# Reshaping a minibinder's interface with a response regulator

The starting design was a 67-residue helical minibinder that lay with its second and third helices against a response regulator from Alphaproteobacteria.

Target sequence: MPDEPPLVLVVEDDPFIALDEEALLRAHGWRVLGPAHTVADALALLDQQTPDLALLDVEVGTELVTPVAAALHDQGVPFVLCSSRPPSKVAPLAGAPLVGKPFRRRLLLQELERACPRARSR

Starting binder sequence: MDLEALALRLMEEIKRELGPELDEDEDEDVAEYYAQKRFAKRLEENGINPYENPRLFYRLFRKVFGQ

This is the structural model for those sequences.
């Protein structure tokens, strides 16, 4: 049995959407790292703590989330993308599950559960 | 200026604007998503930076719209 609930890094530049995502995850019984509103802040959090998985907006302000995705990949941490734009322009992030914006809460949780390493061992 | 009173008024206006759209088959999650975007924009238009106290304004949003 897991010792703690999953820890999810949330990277989202819109503070209200980030809080909505945080509230959804906490109501589901999961822990949240962040939310981080910039790529730089997300990378700083990863330097201090390794999450179990991540929920990433593809565009964070004027930046792509690619450096965060690369860092997560190097740590073996799975992630789910959330984007209002078609994924065809996010080749470095290809293969990651994508949930479109505006997102449905049920579908977002389903993709996060599917990606979560701890859920696989249940 | 009572920021909570202003925020609540803006939220009630947004909720009334979205009411006819909620009478259709539109997903409630989608409607709440767009309401959050409108609320943030309206706060900025009134000279309020929602990023300075986002938890307060999110709580006010949920109080009005999330019911």
């Amino acid at each position: 049995m897991p010792d703690e609930p999953p820890l999810v890094l949330v990277v989202e530049d819109d503070p209200f959407i980030a809080l909505d995502e945080e509230a959804l995850l906490r109501a589901h019984g999961w822990r949240v790292l962040g939310p981080a509103h910039t790529v730089a802040d997300a990378l700083a959090l990863l330097d201090q703590q390794t999450p179990d998985l991540a929920l990433l907006d593809v565009e964070v302000g004027t930046e792509l989330v690619t450096p965060v995705a690369a860092a997560l990949h190097d740590q073996g941490v799975p992630f789910v993308l959330c984007s209002s734009r078609p994924p065809s322009k996010v080749a470095p992030l290809a293969g990651a599950p994508l949930v479109g914006k505006p997102f449905r809460r049920r579908l977002l949780l389903q993709e996060l559960e599917r990606a979560c390493p701890r859920a696989r061992s249940r | 200026m009572d920021l909570e009173a202003l925020a609540l008024r803006l939220m009630e206006e947004i909720k009334r604007e979205l009411g006819p759209e909620l009478d259709e088959d539109e997903d409630e999650d989608v409607a709440e998503y767009y309401a959050q975007k409108r609320f943030a924009k309206r706060l900025e238009e009134n000279g309020i930076n929602p990023y300075e106290n986002p938890r307060l304004f999110y709580r006010l949003f949920r109080k009005v719209f999330g019911q």

All structures and binding effects described here were computed, not measured.

Binder residues F39, A40, L43, P50 and F57 gathered around target F16, while binder Y58 lay against target L19, D20 and A23. Binder V30, Y33 and Y34 covered target P102, and the acidic D27, D29 and E32 met target R104 and R105. Each round altered the working design, meaning the best one so far.

## The acidic edge and the first helix

Round 1 combined D27E and D29W, and predicted affinity decreased. The aspartates had formed salt bridges with target R104 and R105, and D29 had also hydrogen-bonded to the R105 backbone. The variant could not be placed reliably. Tryptophan cannot supply the lost charge, a plausible cost, though the two substitutions were not separated.

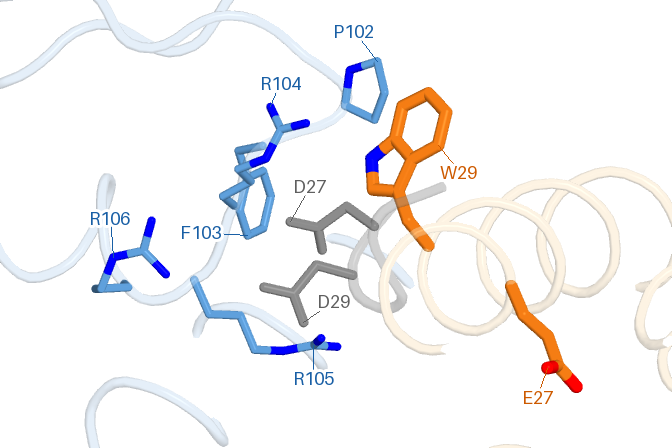
D27E and D29W overlaid on the earlier pose near target R104 and R105, with old side chains gray, new ones orange and target residues blue. The close-ups each come from a single predicted structure, whose polar contacts are dashed; only those that persist from model to model count as bonds in the text.

In round 2, E12R ranked about the same and was not kept. Neither side chain made steady contact with the target from the first helix, which probably explains why reversing the charge mattered little. Elsewhere, binder Y51 gained a hydrogen bond to the backbone of target D13.

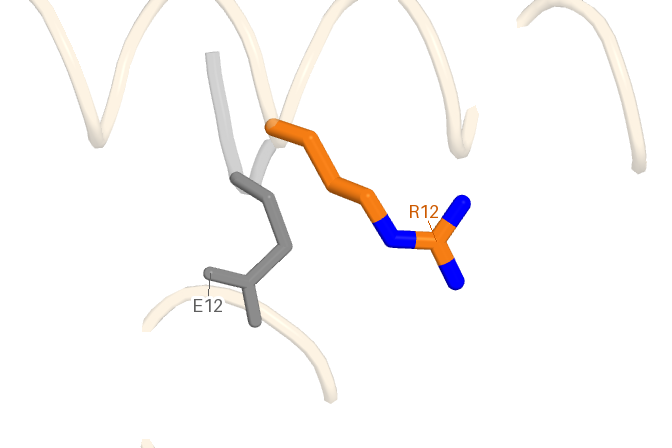
E12R, with no target residue close enough to be drawn.

## The second helix and the loop beyond it

Round 3 paired F39R with Y51Q and was predicted to destabilize the complex severely. The original rings had rested on target F16 and P15, respectively, and the variant had no dependable pose. Bringing charged and polar groups to these nonpolar surfaces may have been costly.

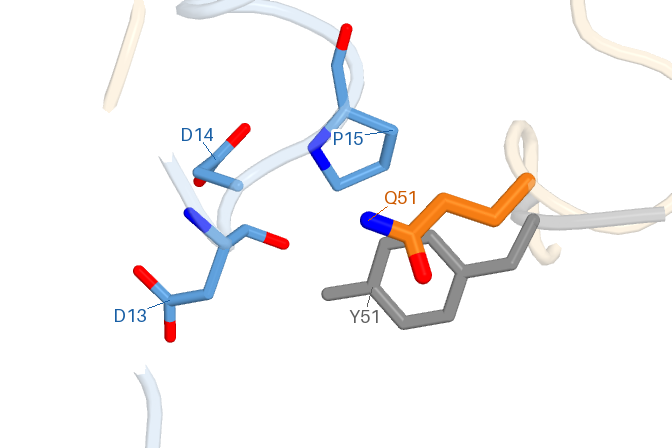
Y51Q overlaid on the earlier pose beside target D13, D14 and P15.

K37L and R62Y, in round 4, ranked far worse. Binder K37 had formed a salt bridge with target D14 and leaned on target I17, while binder R62 had sat near the like-charged target R105. The new binding mode was uncertain, but losing the salt bridge may have outweighed any relief from repulsion.

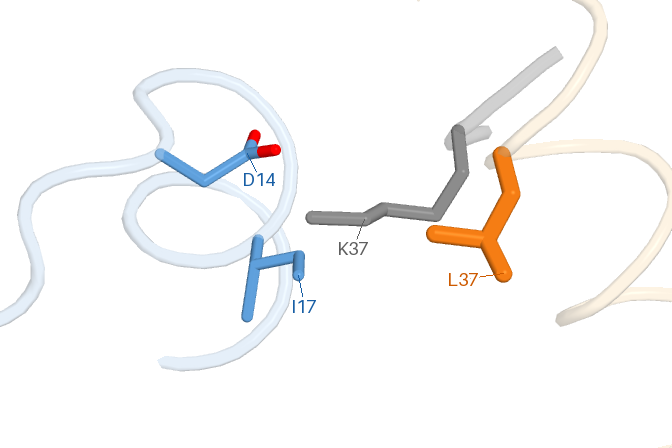
K37L overlaid on the earlier pose near target D14 and I17.

Round 5 introduced D29E and Y34V, which underperformed in silico and left the pose unresolved. Glutamate kept the charge of D29, but its extra length may have spoiled the fit to target R104 and R105. Valine also offered less surface than the tyrosine that had covered target P102.

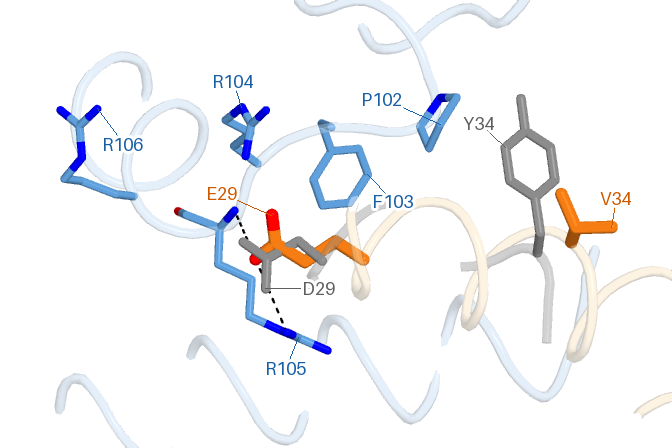
D29E and Y34V beside target P102, R104 and R105.

With A40H and Y51F in round 6, predicted affinity decreased, and no trustworthy placement emerged. Binder A40 had sat against target F16, where histidine may have been too bulky. Y51, on target P15, lost only its hydroxyl, but neither substitution was tested alone. The starting sequence remained the working design.

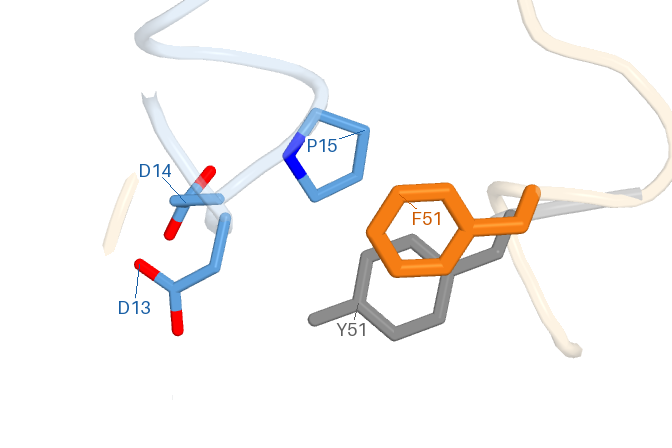
Y51F overlaid on the earlier pose beside target D13, D14 and P15.

## Facing the target helix around D20

Round 7 brought Q36M and Y58F, which together were expected to enhance affinity. Glutamine had touched only target D20, whereas methionine also reached target F16 and I17. Phenylalanine kept the tyrosine's contacts with target L19, D20 and A23 but gave up its hydrogen bond to D20. Binder R62 also no longer sat close to target R105. Broader nonpolar packing was a likely reason for the gain, though the credit belonged to the pair. Both substitutions entered the working design.

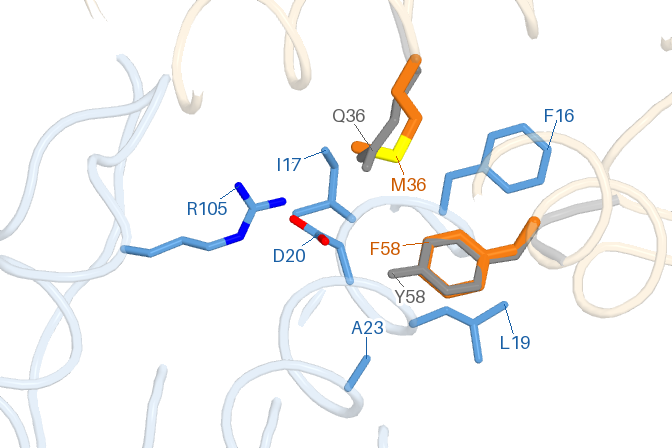
Q36M and Y58F among target F16, I17, L19, D20 and A23.

F58N, alone in round 8, ranked far worse and gave no reliable pose. A small polar amide presumably could not replace the ring's broad contact with target L19, D20 and A23.

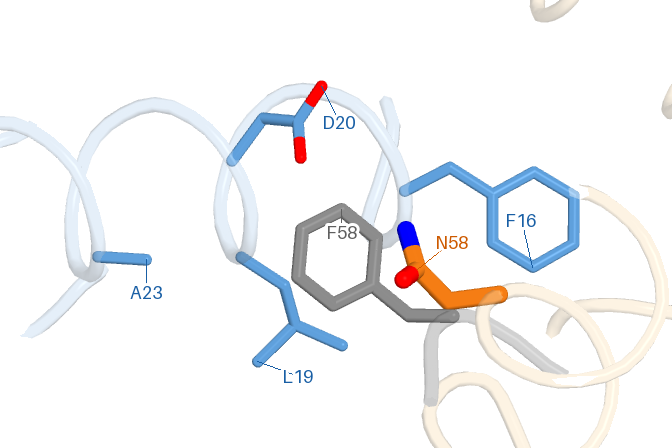
F58N near target F16, L19, D20 and A23.

Round 9 tried M36L, and predicted affinity was essentially unchanged. Leucine touched the same target residues, F16, I17 and D20, suggesting that either medium-sized hydrophobic side chain could fill the space. The working design kept methionine.

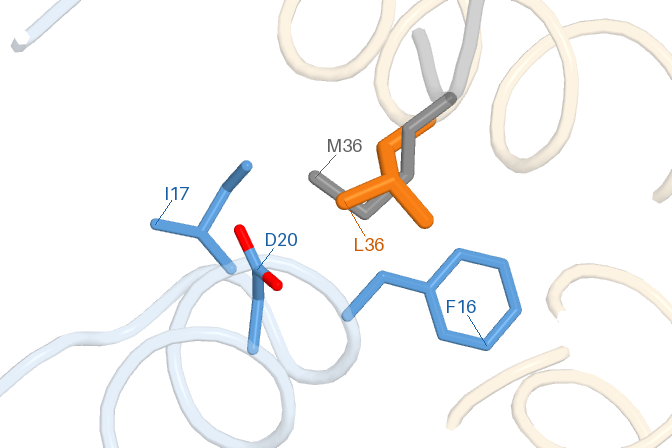
M36L beside target F16, I17 and D20.

In round 10, E32D and F58W performed on a par with the working design in silico and were not adopted. Aspartate preserved the salt bridge to target R105 but lay near the like-charged target D20. Tryptophan kept the ring contacts and hydrogen-bonded to target D20. Binder R62 gained a salt bridge to that same aspartate while approaching target R105 again. These gains and repulsions may have cancelled.

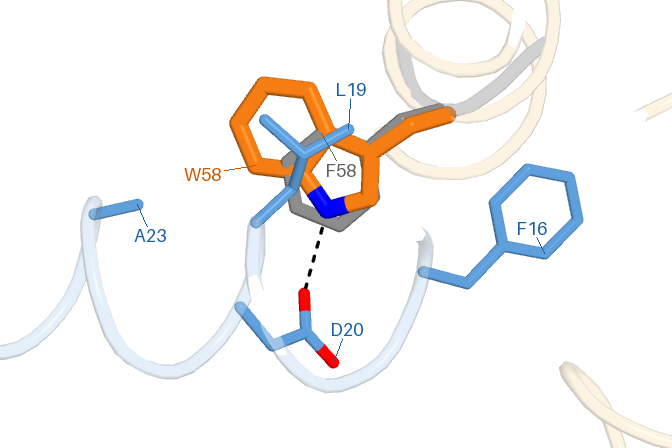
F58W against target F16, L19, D20 and A23.

## The surfaces around target P15, F16 and L19

Y51A, in round 11, ranked about level, so tyrosine stayed. Alanine only grazed target P15, and binder R62 gained a salt bridge to target D20. The ring at 51 therefore seemed dispensable, which cast suspicion on F39R and A40H in the earlier pairs without proving them responsible.

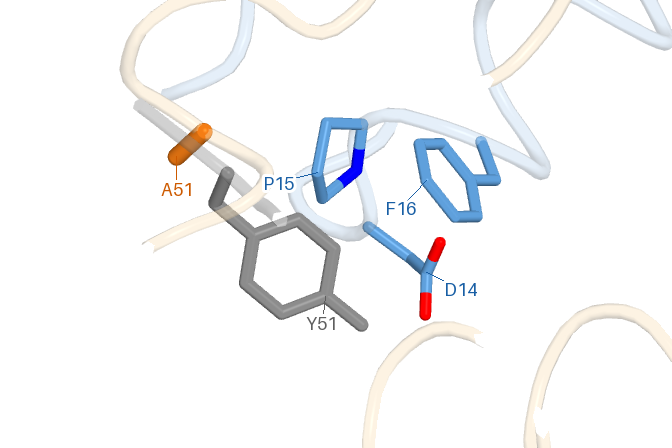
Y51A near target D14, P15 and F16.

Round 12 combined D27T with F58R and was expected to reduce affinity sharply. Threonine removed the charge that had paired with target R104, and arginine replaced the ring lying on target L19 and A23. With two separate patches altered and the pose uncertain, the loss could not be assigned to either.

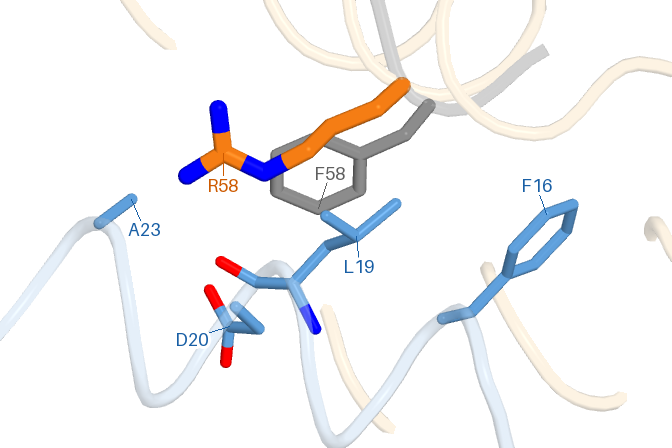
F58R overlaid on the earlier pose near target F16, L19, D20 and A23.

M36Y and F39Y underperformed in silico in round 13. Tyrosine at 36 hydrogen-bonded to target D14 and still touched target F16, but lost the methionine's contacts with target I17 and D20. Tyrosine at 39 no longer held steady contact with target F16. The new hydrogen bond apparently did not repay the lost packing.

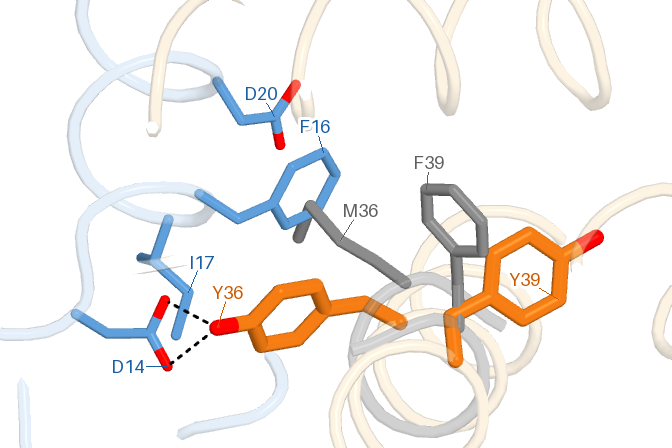
M36Y and F39Y around target D14, F16, I17 and D20.

Round 14, with F57Y and F58R, ranked worse. Position 57 stayed on target F16. Arginine touched target F16 and formed a salt bridge with target D20, but left target L19 and A23. Farther away, binder D27 and D29 stopped packing against target R104, and D29 lost its hydrogen bond to the target R105 backbone. The binder may have shifted, losing more than the salt bridge offered.

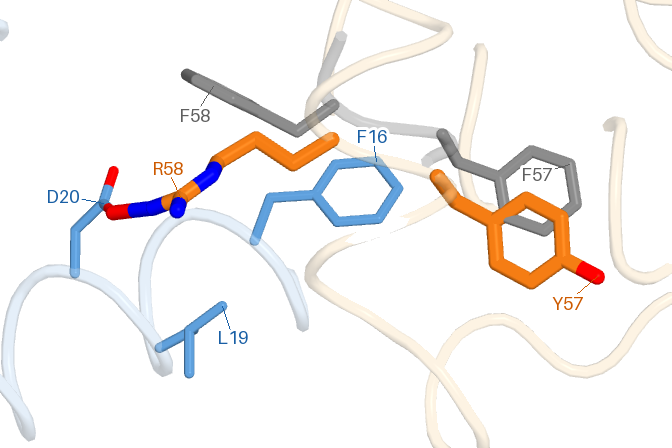
F57Y and F58R near target F16, L19 and D20, with the old binder overlaid on the new pose.

In round 15, F58D was predicted to destabilize the complex greatly, and no convincing pose was found. Aspartate removed the ring and would have put a negative charge beside target D20, probably compounding lost packing with repulsion.

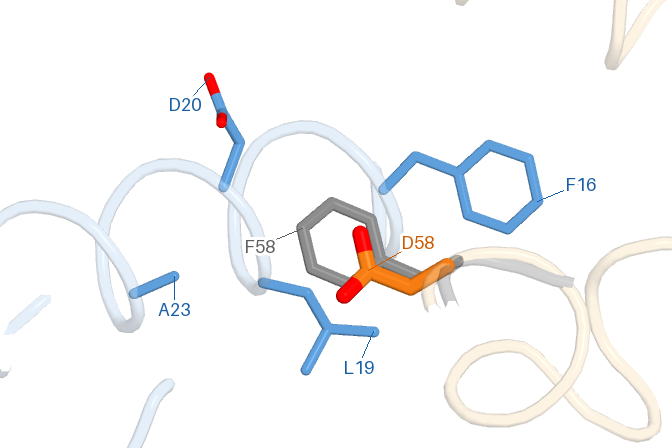
F58D overlaid on the earlier pose near target L19, D20 and A23.

Predicted affinity decreased steeply with F57W and F58I in round 16. Tryptophan made only marginal contact with target F16. Isoleucine still touched target L19, D20 and A23, and binder R62 gained a salt bridge to target D20. Weaker packing on target F16 may have contributed, but the contacts did not fully explain so large a drop.

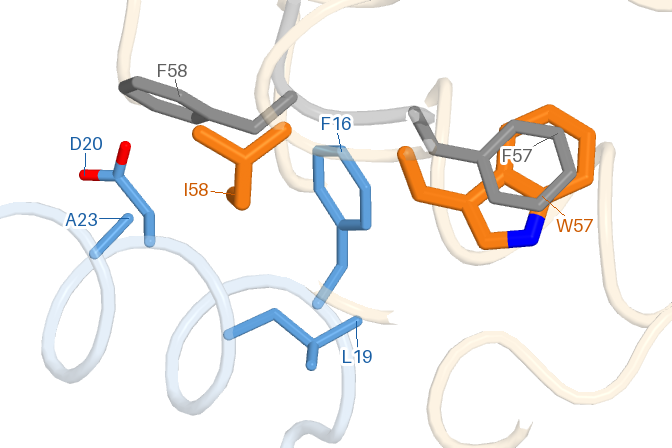
F57W and F58I near target F16, L19, D20 and A23, with the old binder overlaid on the new pose.

Round 17 tested V30I and F58L, which ranked worse. In the working design, V30 touched target P102 and R104, whereas isoleucine kept only P102. Leucine at 58 reached target L19 but neither D20 nor A23. Binder R62 paired with target D20 while nearing target R105. The pair seemed to cover too little surface despite remaining hydrophobic.

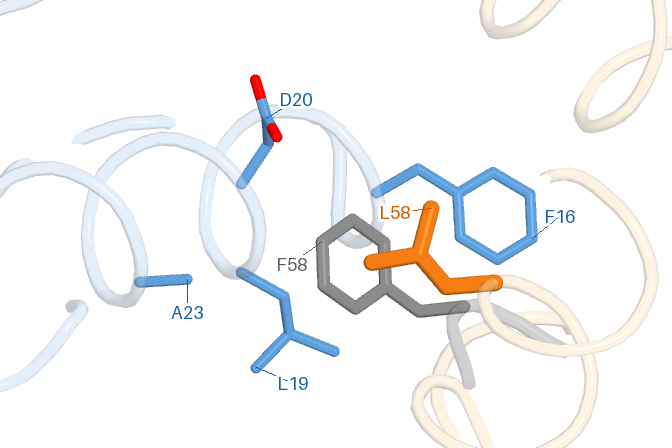
F58L near target F16, L19, D20 and A23.

P54A, in round 18, outperformed the working design in silico by a wide margin and was kept. Both proline and alanine only brushed target P15, F16 and L19, so direct contacts did not explain the gain. Removing the rigid proline ring may have let the third helix and the preceding loop settle more favorably.

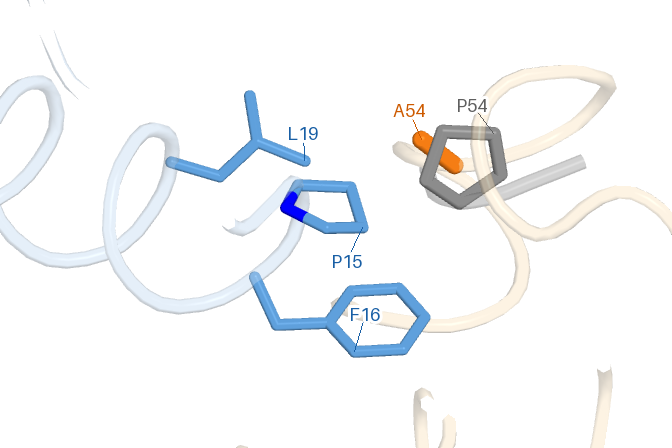
P54A near target P15, F16 and L19.

## The whole interface

The best design carried Q36M, P54A and Y58F. It ranked far better than the start, with a confidently predicted interface.

Final binder sequence: MDLEALALRLMEEIKRELGPELDEDEDEDVAEYYAMKRFAKRLEENGINPYENARLFFRLFRKVFGQ

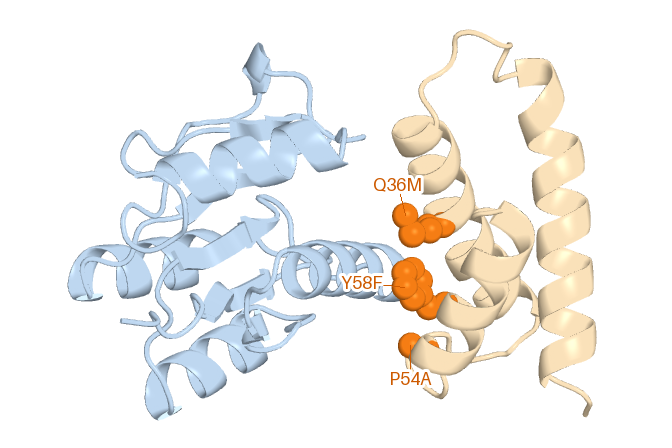
The final complex, with the target pale blue, the binder pale orange and side chains that differ from the start shown as orange spheres.

The predictions favored a nonpolar enclosure for target F16, built from binder M36, F39, A40, L43, P50, F57 and F58. Position 36 suited methionine or leucine, and alanine was preferred to proline at 54. Position 58, over target L19 and D20, did best with an aromatic ring. Asparagine and aspartate there were strongly disfavored, while arginine, isoleucine and leucine appeared only in pairs that ranked worse. Position 51 tolerated alanine.

Around this center, the favored designs kept binder V30, Y33 and Y34 on target P102, acidic side chains at binder 27, 29 and 32 facing target R104 and R105, and binder K37 opposite target D14. Evidence from paired substitutions argued against removing those charges, enlarging A40, making F39 more polar, or trading away packing to gain a hydrogen bond or salt bridge.